A phenylalanine sat in a loop on the target's surface, with an arginine close by and a run of threonines on another loop. The target was an F-box associated domain-containing protein from Brassica, possibly just one domain of it, and the binder was a nanobody. Every structure and effect here was computed, by comparing predicted interfaces, and none was measured.

The target: MGEIICNPCTGKTISLPKLVKTTPAARRRRLADRFFGYDPVNNQYKVLCITQYLAQHATPNHYQIFTLGAKPKRWRFIDCDIPHTHLSDGLCIDGFVYYIARTDARMMCLMMRFDLNSEKFNI

The starting nanobody, numbered sequentially along its chain: QVQLQESGGGLVQAGGSLRLSCAASGNIAGIDVYGWYRQAPGKERELVASILIKTYINYADSVKGRFTISRDNAKNTVYLQMNSLKPEDTAVYYCAAADSGNYDIDSGRFKKVDYWGQGTQVTVSS

Predicted complex (target, then binder):
Amino acid sequence: MGEIICNPCTGKTISLPKLVKTTPAARRRRLADRFFGYDPVNNQYKVLCITQYLAQHATPNHYQIFTLGAKPKRWRFIDCDIPHTHLSDGLCIDGFVYYIARTDARMMCLMMRFDLNSEKFNI
Amino acid sequence: QVQLQESGGGLVQAGGSLRLSCAASGNIAGIDVYGWYRQAPGKERELVASILIKTYINYADSVKGRFTISRDNAKNTVYLQMNSLKPEDTAVYYCAAADSGNYDIDSGRFKKVDYWGQGTQVTVSS
Repeated sequence: MGEIICNPCTGKTISLPKLVKTTPAARRRRLADRFFGYDPVNNQYKVLCITQYLAQHATPNHYQIFTLGAKPKRWRFIDCDIPHTHLSDGLCIDGFVYYIARTDARMMCLMMRFDLNSEKFNI
Repeated sequence: QVQLQESGGGLVQAGGSLRLSCAASGNIAGIDVYGWYRQAPGKERELVASILIKTYINYADSVKGRFTISRDNAKNTVYLQMNSLKPEDTAVYYCAAADSGNYDIDSGRFKKVDYWGQGTQVTVSS
């Protein structure tokens, strides 16, 4: 079944479609976290989902986005130029979602910025 | 409706190379996954390679290190670069396309193929 989110301004709930399934073995160590935000350029609410695997696993981390009110009502996979593992909850400020992450290249924590309009990741 | 048109097949000597192309046209907005299957005479059609968007790629064990799948979104075209070809690579190669909901990212396999191409023959002589 899909997930439900609540619009804090209206109190209305929205049912999210199911994420694209993975195999049962991958799901055992899988962490899928959702970041709700607003794209002021297109006047659209979006949900970023980051799926990452905690244990030894062949599947790379992957990123999906859902645009509320868009057709078709489905999650879309998006590319990420900066492979990373998120480490914190996120905050949406002025069309950007911010969270702490770690990249394989640096071994250090850094602030990731996701642009809800362009759907691109930056440091 | 989506149309897939393969090209680039032909006859090549063992150890040679070919590059297959699959041009997608029509209502492709919902199509995120492409792949190449092959079917040798008397054999079942088997998945050779798959690509979700541009970066989520999988290969059959028999072709790893020899074949490379890639995608040019500006041309709506998927490629299969086939190097170090062997006689056992002889088959009809088919382009496949699907919505990401019909694809299993963990296994790199299609759950269902939404559209097929007509196929292109690859023949590798010894």

At the outset, the binder's Leu52, Ile53, Ser100 and Ile105 gathered around that phenylalanine, Phe77. Its Asp32 and Asp99 formed salt bridges with the target's Arg74, while its Asp106 hydrogen-bonded to the threonine loop. Each round made swaps in the parent, the best binder so far.

We began with Asp32Tyr/Asp99Glu/Ile105Gln, and predicted association was strongly disfavored relative to the parent. No reliable pose emerged. The swaps removed one acidic partner of the target's Arg74, lengthened the other, and put an amide where isoleucine had rested against Thr22, His62 and Phe77. Any of these could have been responsible.

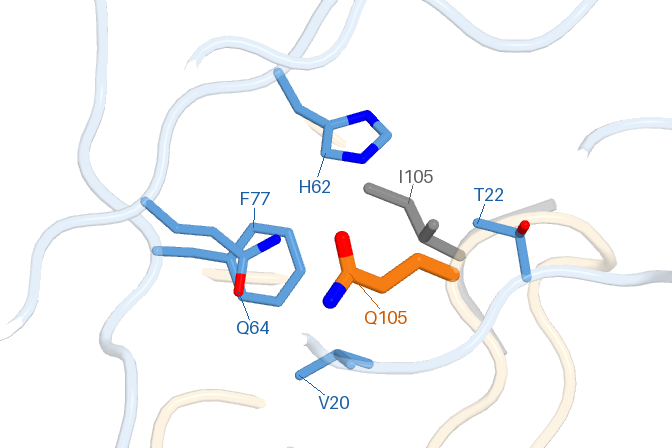
Ile105Gln, laid onto the parent's pose near Thr22, His62 and Phe77, with the old side chain gray, the new one orange and target residues blue. Only one of the repeated predictions is pictured each time, with dashes for its possible hydrogen bonds; a bond that most other predictions lack is treated as absent in the text.

Incorporating Gly101Gln/Asp104Ile was predicted to boost affinity greatly. In CDR3, glycine had only grazed the target's Val20, whereas glutamine hydrogen-bonded to the Leu19 backbone and lay against Lys21. Isoleucine extended the aspartate's contact with Thr23 to Lys21 and Thr22, plausibly because a nonpolar side chain suited their carbon atoms. The pose also shifted: the binder's Lys54 paired with the target's Asp81, and its Tyr56 moved its hydrogen bond from the backbone of Ile78 to that of Pro60. Neither swap could be credited alone, and both entered the new parent.

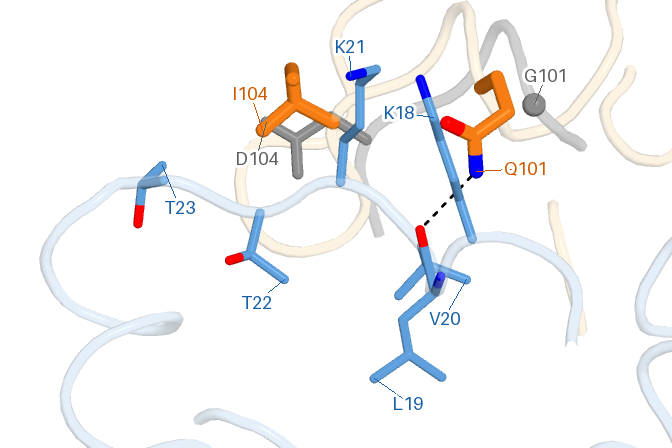
Asp104Ile and Gly101Gln beside the target's Leu19, Lys21, Thr22 and Thr23.

The call for Ile53Thr/Thr55Leu/Ser107Thr was that predicted binding went down. In CDR2, the smaller Thr53 loosened its hold on the target's Phe77, although Leu55 kept Pro60 and reached Pro83. Position 107 stayed at the fringe. The parent stood.

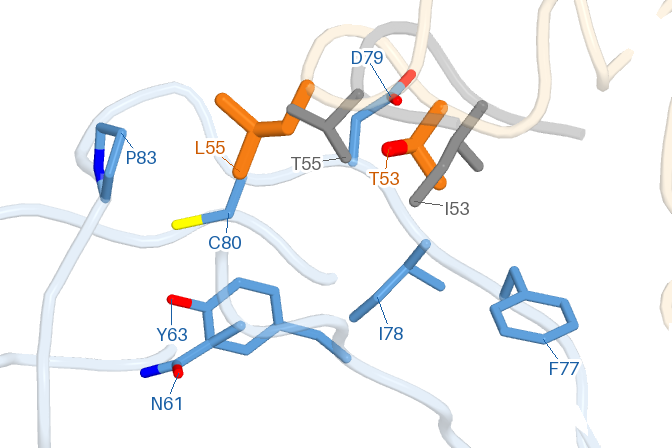
Thr55Leu and Ile53Thr near the target's Phe77, Asp79 and Pro83.

Applied to the same parent, Thr55Leu/Tyr56Asn was predicted to be detrimental. The tyrosine had covered the target's Thr59, Pro60 and His62 and bonded to the Pro60 backbone. Asparagine merely brushed Pro60, as did Leu55, and the salt bridge to Asp81 disappeared. A looser CDR2 probably explained the decline.

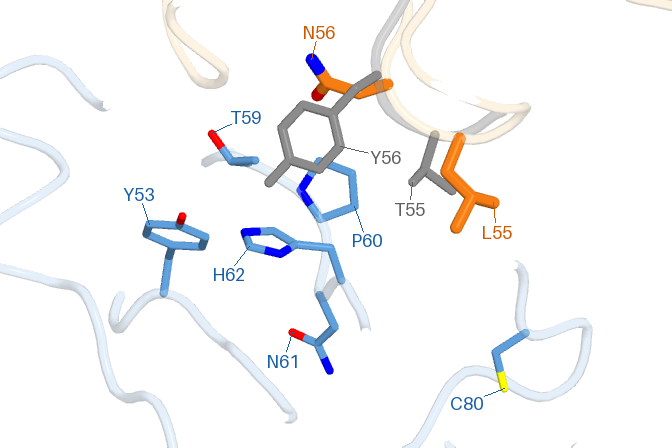
Tyr56Asn and Thr55Leu near the target's Thr59, Pro60 and His62.

Modelled affinity after Ile53Thr/Ser107Thr was about unchanged, so the parent stayed. This time the binder's Thr53 kept the contact with Phe77, perhaps because threonine retains isoleucine's branched shape, and Thr107 remained peripheral. The comparison pointed to Thr55Leu as the liability in the earlier triple swap.

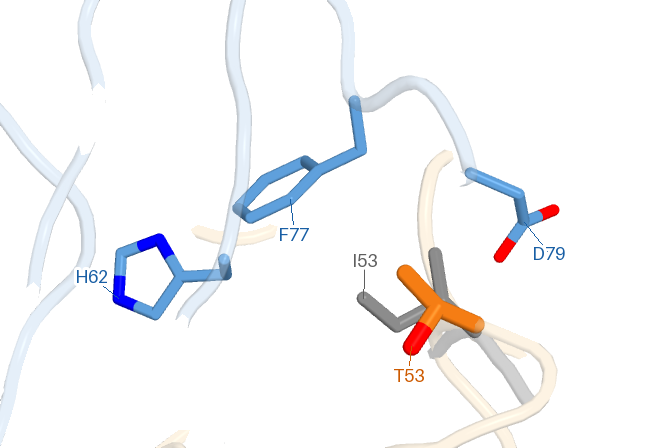
Ile53Thr beside the target's His62, Phe77 and Asp79.

For Ile105Thr/Asp106Glu, the model expected binding to fall sharply, and it found no dependable pose. Ile105 had lain against the target's Val20 and Thr22, sharing a backbone hydrogen bond with Lys21. Asp106 had bonded to both the side chain and backbone of Thr23. Less nonpolar surface, or an acid too long for that arrangement, might have unseated the loop.

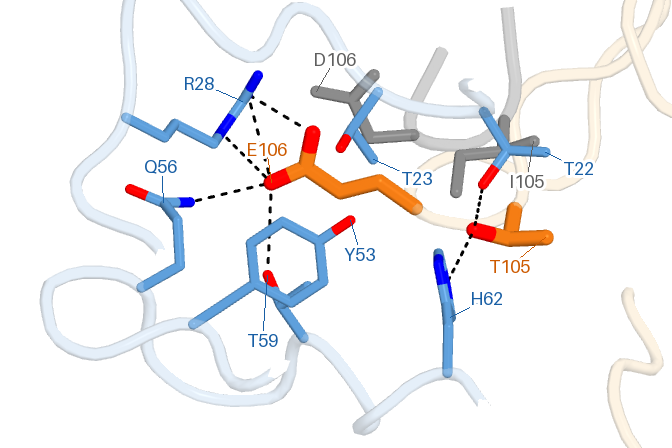
Asp106Glu and Ile105Thr near the target's Thr22, Thr23 and Thr59.

With Gly30Ala/Thr55His/Ser100Phe, predicted association was disfavored relative to the parent. Phe100 spread beyond the serine's contact with Phe77 to the target's Val20, Arg74 and Trp75, and His55 traded Pro60 for a hydrogen bond to Asp79. Meanwhile Ala30 lost the glycine's backbone bond to Arg74, and Tyr56 switched its bond from Pro60 to Asn61. These mixed changes did not clearly explain the decline.

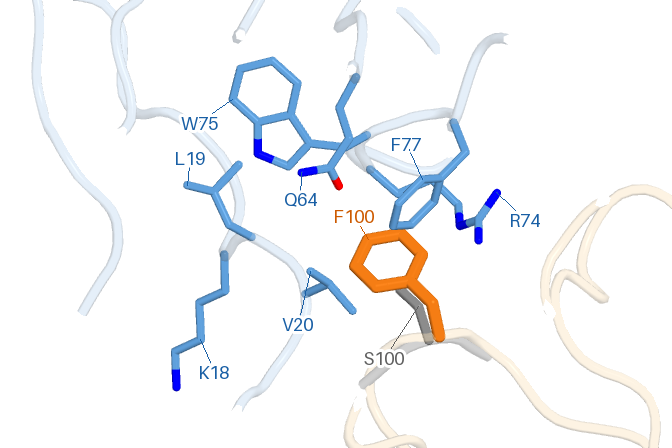
Ser100Phe among the target's Val20, Arg74, Trp75 and Phe77.

Incorporating Tyr56Trp/Tyr103Lys was predicted to reduce affinity severely, leaving no trustworthy pose. One swap enlarged the ring lying on the target's Pro60 and His62. The other put a positive charge at a position skimming the target's Lys21. Repulsion was plausible, but this round could not separate the two.

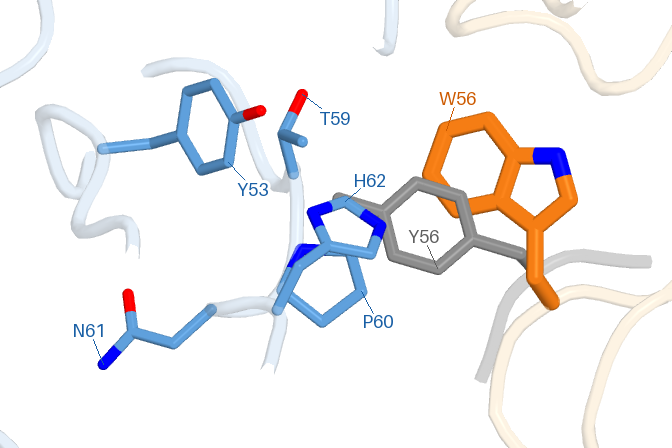
Tyr56Trp near the target's Tyr53, Thr59, Pro60 and His62.

The prediction for Tyr56Asn/Gln101Glu/Ile104Asp was binding far down, again without a settled pose. Besides removing the ring from Pro60, it undid the isoleucine's packing on the target's Lys21 to Thr23. Glutamate also lacks glutamine's amide donor, the likely partner of the Leu19 backbone. Whatever attraction the acids offered Lys21 apparently could not compensate.

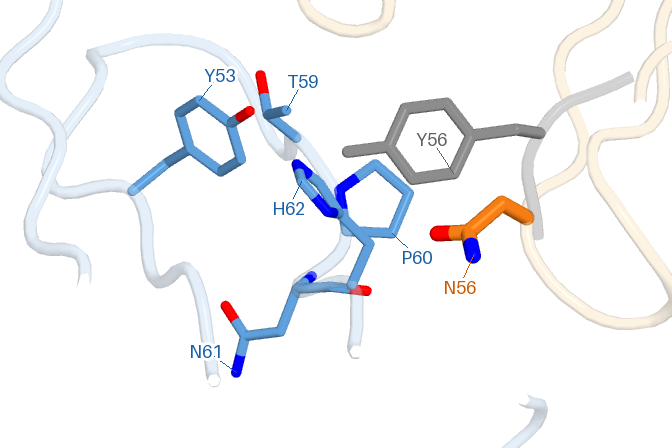
Tyr56Asn near the target's Thr59, Pro60 and His62.

Asp32Gly/Lys54Asn was predicted to be highly detrimental. Glycine gave up the aspartate's salt bridge to the target's Arg74 and its contact with Phe77. Asn54 stayed against Asp79 and made a backbone bond there, but lost the lysine's pairing with Asp81. Losing charge complementarity on both sides was the likely cost.

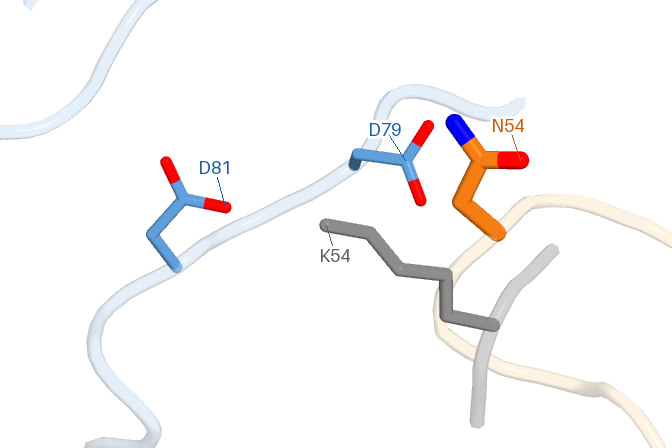
Lys54Asn beside the target's Asp79 and Asp81.

Computed affinity after Gly30Ile/Asp32Trp/Ile104Met was greatly reduced. Met104 kept the same neighbors as isoleucine, which directed suspicion toward CDR1. There Ile30 reached the target's Pro72 and Trp32 lay on Arg76 and Phe77, but both positions lost their polar links to Arg74. CDR2 also lost its bonds to Asp81 and Pro60. Bulk seemed a poor substitute for those interactions.

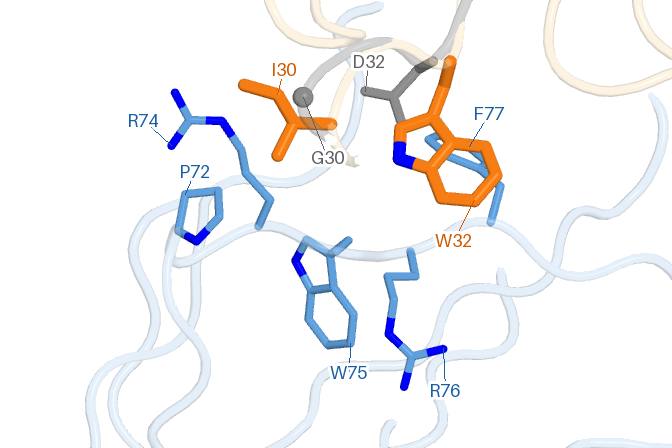
Asp32Trp and Gly30Ile near the target's Pro72, Arg74, Arg76 and Phe77.

For Ile53Thr/Tyr56Trp/Lys111Ile, the model expected binding to rise, and this became the parent. Trp56 kept the tyrosine's packing partners, added the target's Tyr53, and bonded to the backbone of Asn61 instead of Pro60. Ile111 removed a positive charge close to the target's Lys21, while the binder's Thr53 stayed on Phe77. Broader packing and less repulsion could both have helped. Since tryptophan was accommodated here, Tyr103Lys looked the likelier cause of the earlier collapse.

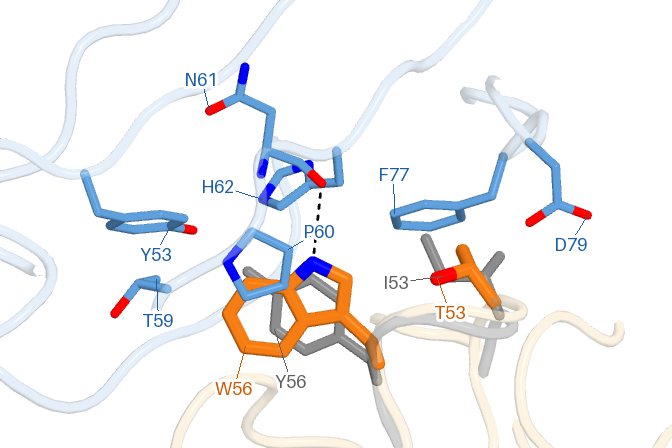
Tyr56Trp and Ile53Thr with the target's Tyr53, Pro60, Asn61, His62 and Phe77.

For the binder carrying Ile31Gln/Asp106Gly, predicted association was weaker than the new parent's. Ile31 had only skirted the target's Arg74, and glutamine made no lasting contact. The larger loss was probably at 106, where glycine surrendered the hydrogen bonds to Thr23 and the packing on Thr22 and Ala26.

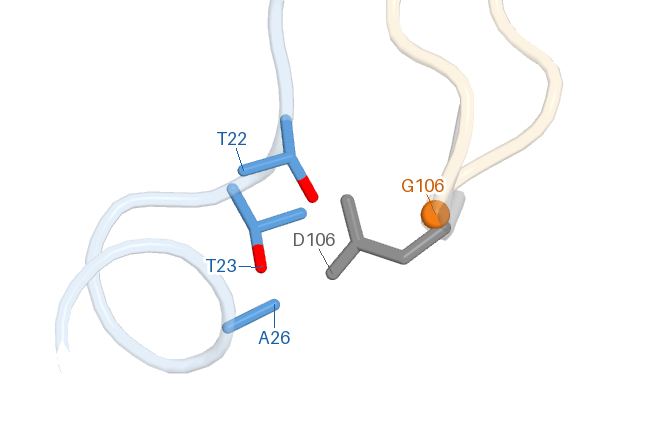
Asp106Gly beside the target's Thr22, Thr23 and Ala26.

Incorporating Ser100Ile/Asp106Gly was predicted to cut affinity drastically, and no convincing pose remained. The same aspartate was gone, and a bulky branched residue now replaced the serine nestled against the target's Val20 and Phe77. The steeper fall suggested that isoleucine fitted poorly there, at least without Asp106.

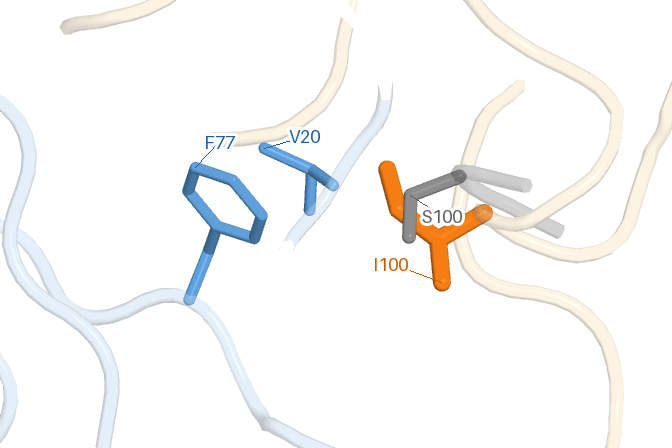
Ser100Ile beside the target's Val20 and Phe77.

The call for Gly30Ser/Trp56Asn was that predicted binding stayed roughly flat, and the parent was kept. Ser30 made a backbone hydrogen bond to the target's Arg74, which glycine had only grazed in this parent. Asn56 gave up nearly all of the tryptophan's packing. The contacts did not fully explain the tie: the new bond may have compensated, or the ring mattered less than it appeared.

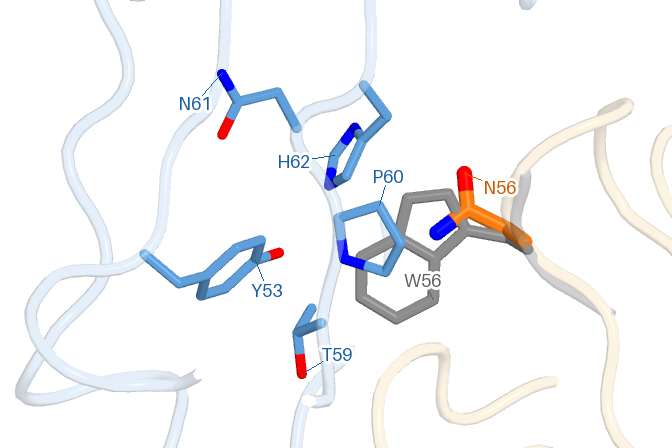
Trp56Asn near the target's Tyr53, Pro60, Asn61 and His62.

The best design overall therefore carried Ile53Thr/Tyr56Trp/Gly101Gln/Asp104Ile/Lys111Ile. It was predicted to bind far better than the starting nanobody, with a confidently modelled interface.

Its sequence: QVQLQESGGGLVQAGGSLRLSCAASGNIAGIDVYGWYRQAPGKERELVASILTKTWINYADSVKGRFTISRDNAKNTVYLQMNSLKPEDTAVYYCAAADSQNYIIDSGRFIKVDYWGQGTQVTVSS

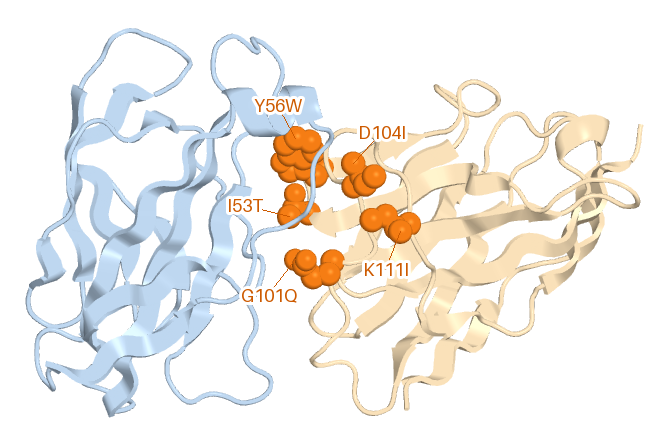
The final complex, with the target pale blue, the binder pale orange and side chains that differ from the start as orange spheres.

So what did this target want? With the caution that swaps always came in groups, the predictions favored a CDR3 fitted closely along the target's Lys18 to Thr23. That meant an amide at binder position 101 to reach the backbone, nonpolar side chains at 104 and 105, and a short acid at 106 for Thr23. They favored aspartates at 32 and 99 facing Arg74, and Leu52, threonine or isoleucine at 53, and a small serine at 100 around Phe77. In CDR2 they preferred lysine at 54 near the target's Asp79 and Asp81, and threonine at 55. An aromatic ring at 56 suited the Pro60 and His62 patch, though it was not indispensable.

The predictions argued against losing Asp32 or Asp106, making 105 polar, enlarging 55 or 100, and, more tentatively, placing positive charge near the target's Lys21. Larger side chains that reached new neighbors at the expense of existing salt bridges or hydrogen bonds often accompanied weaker predicted binding.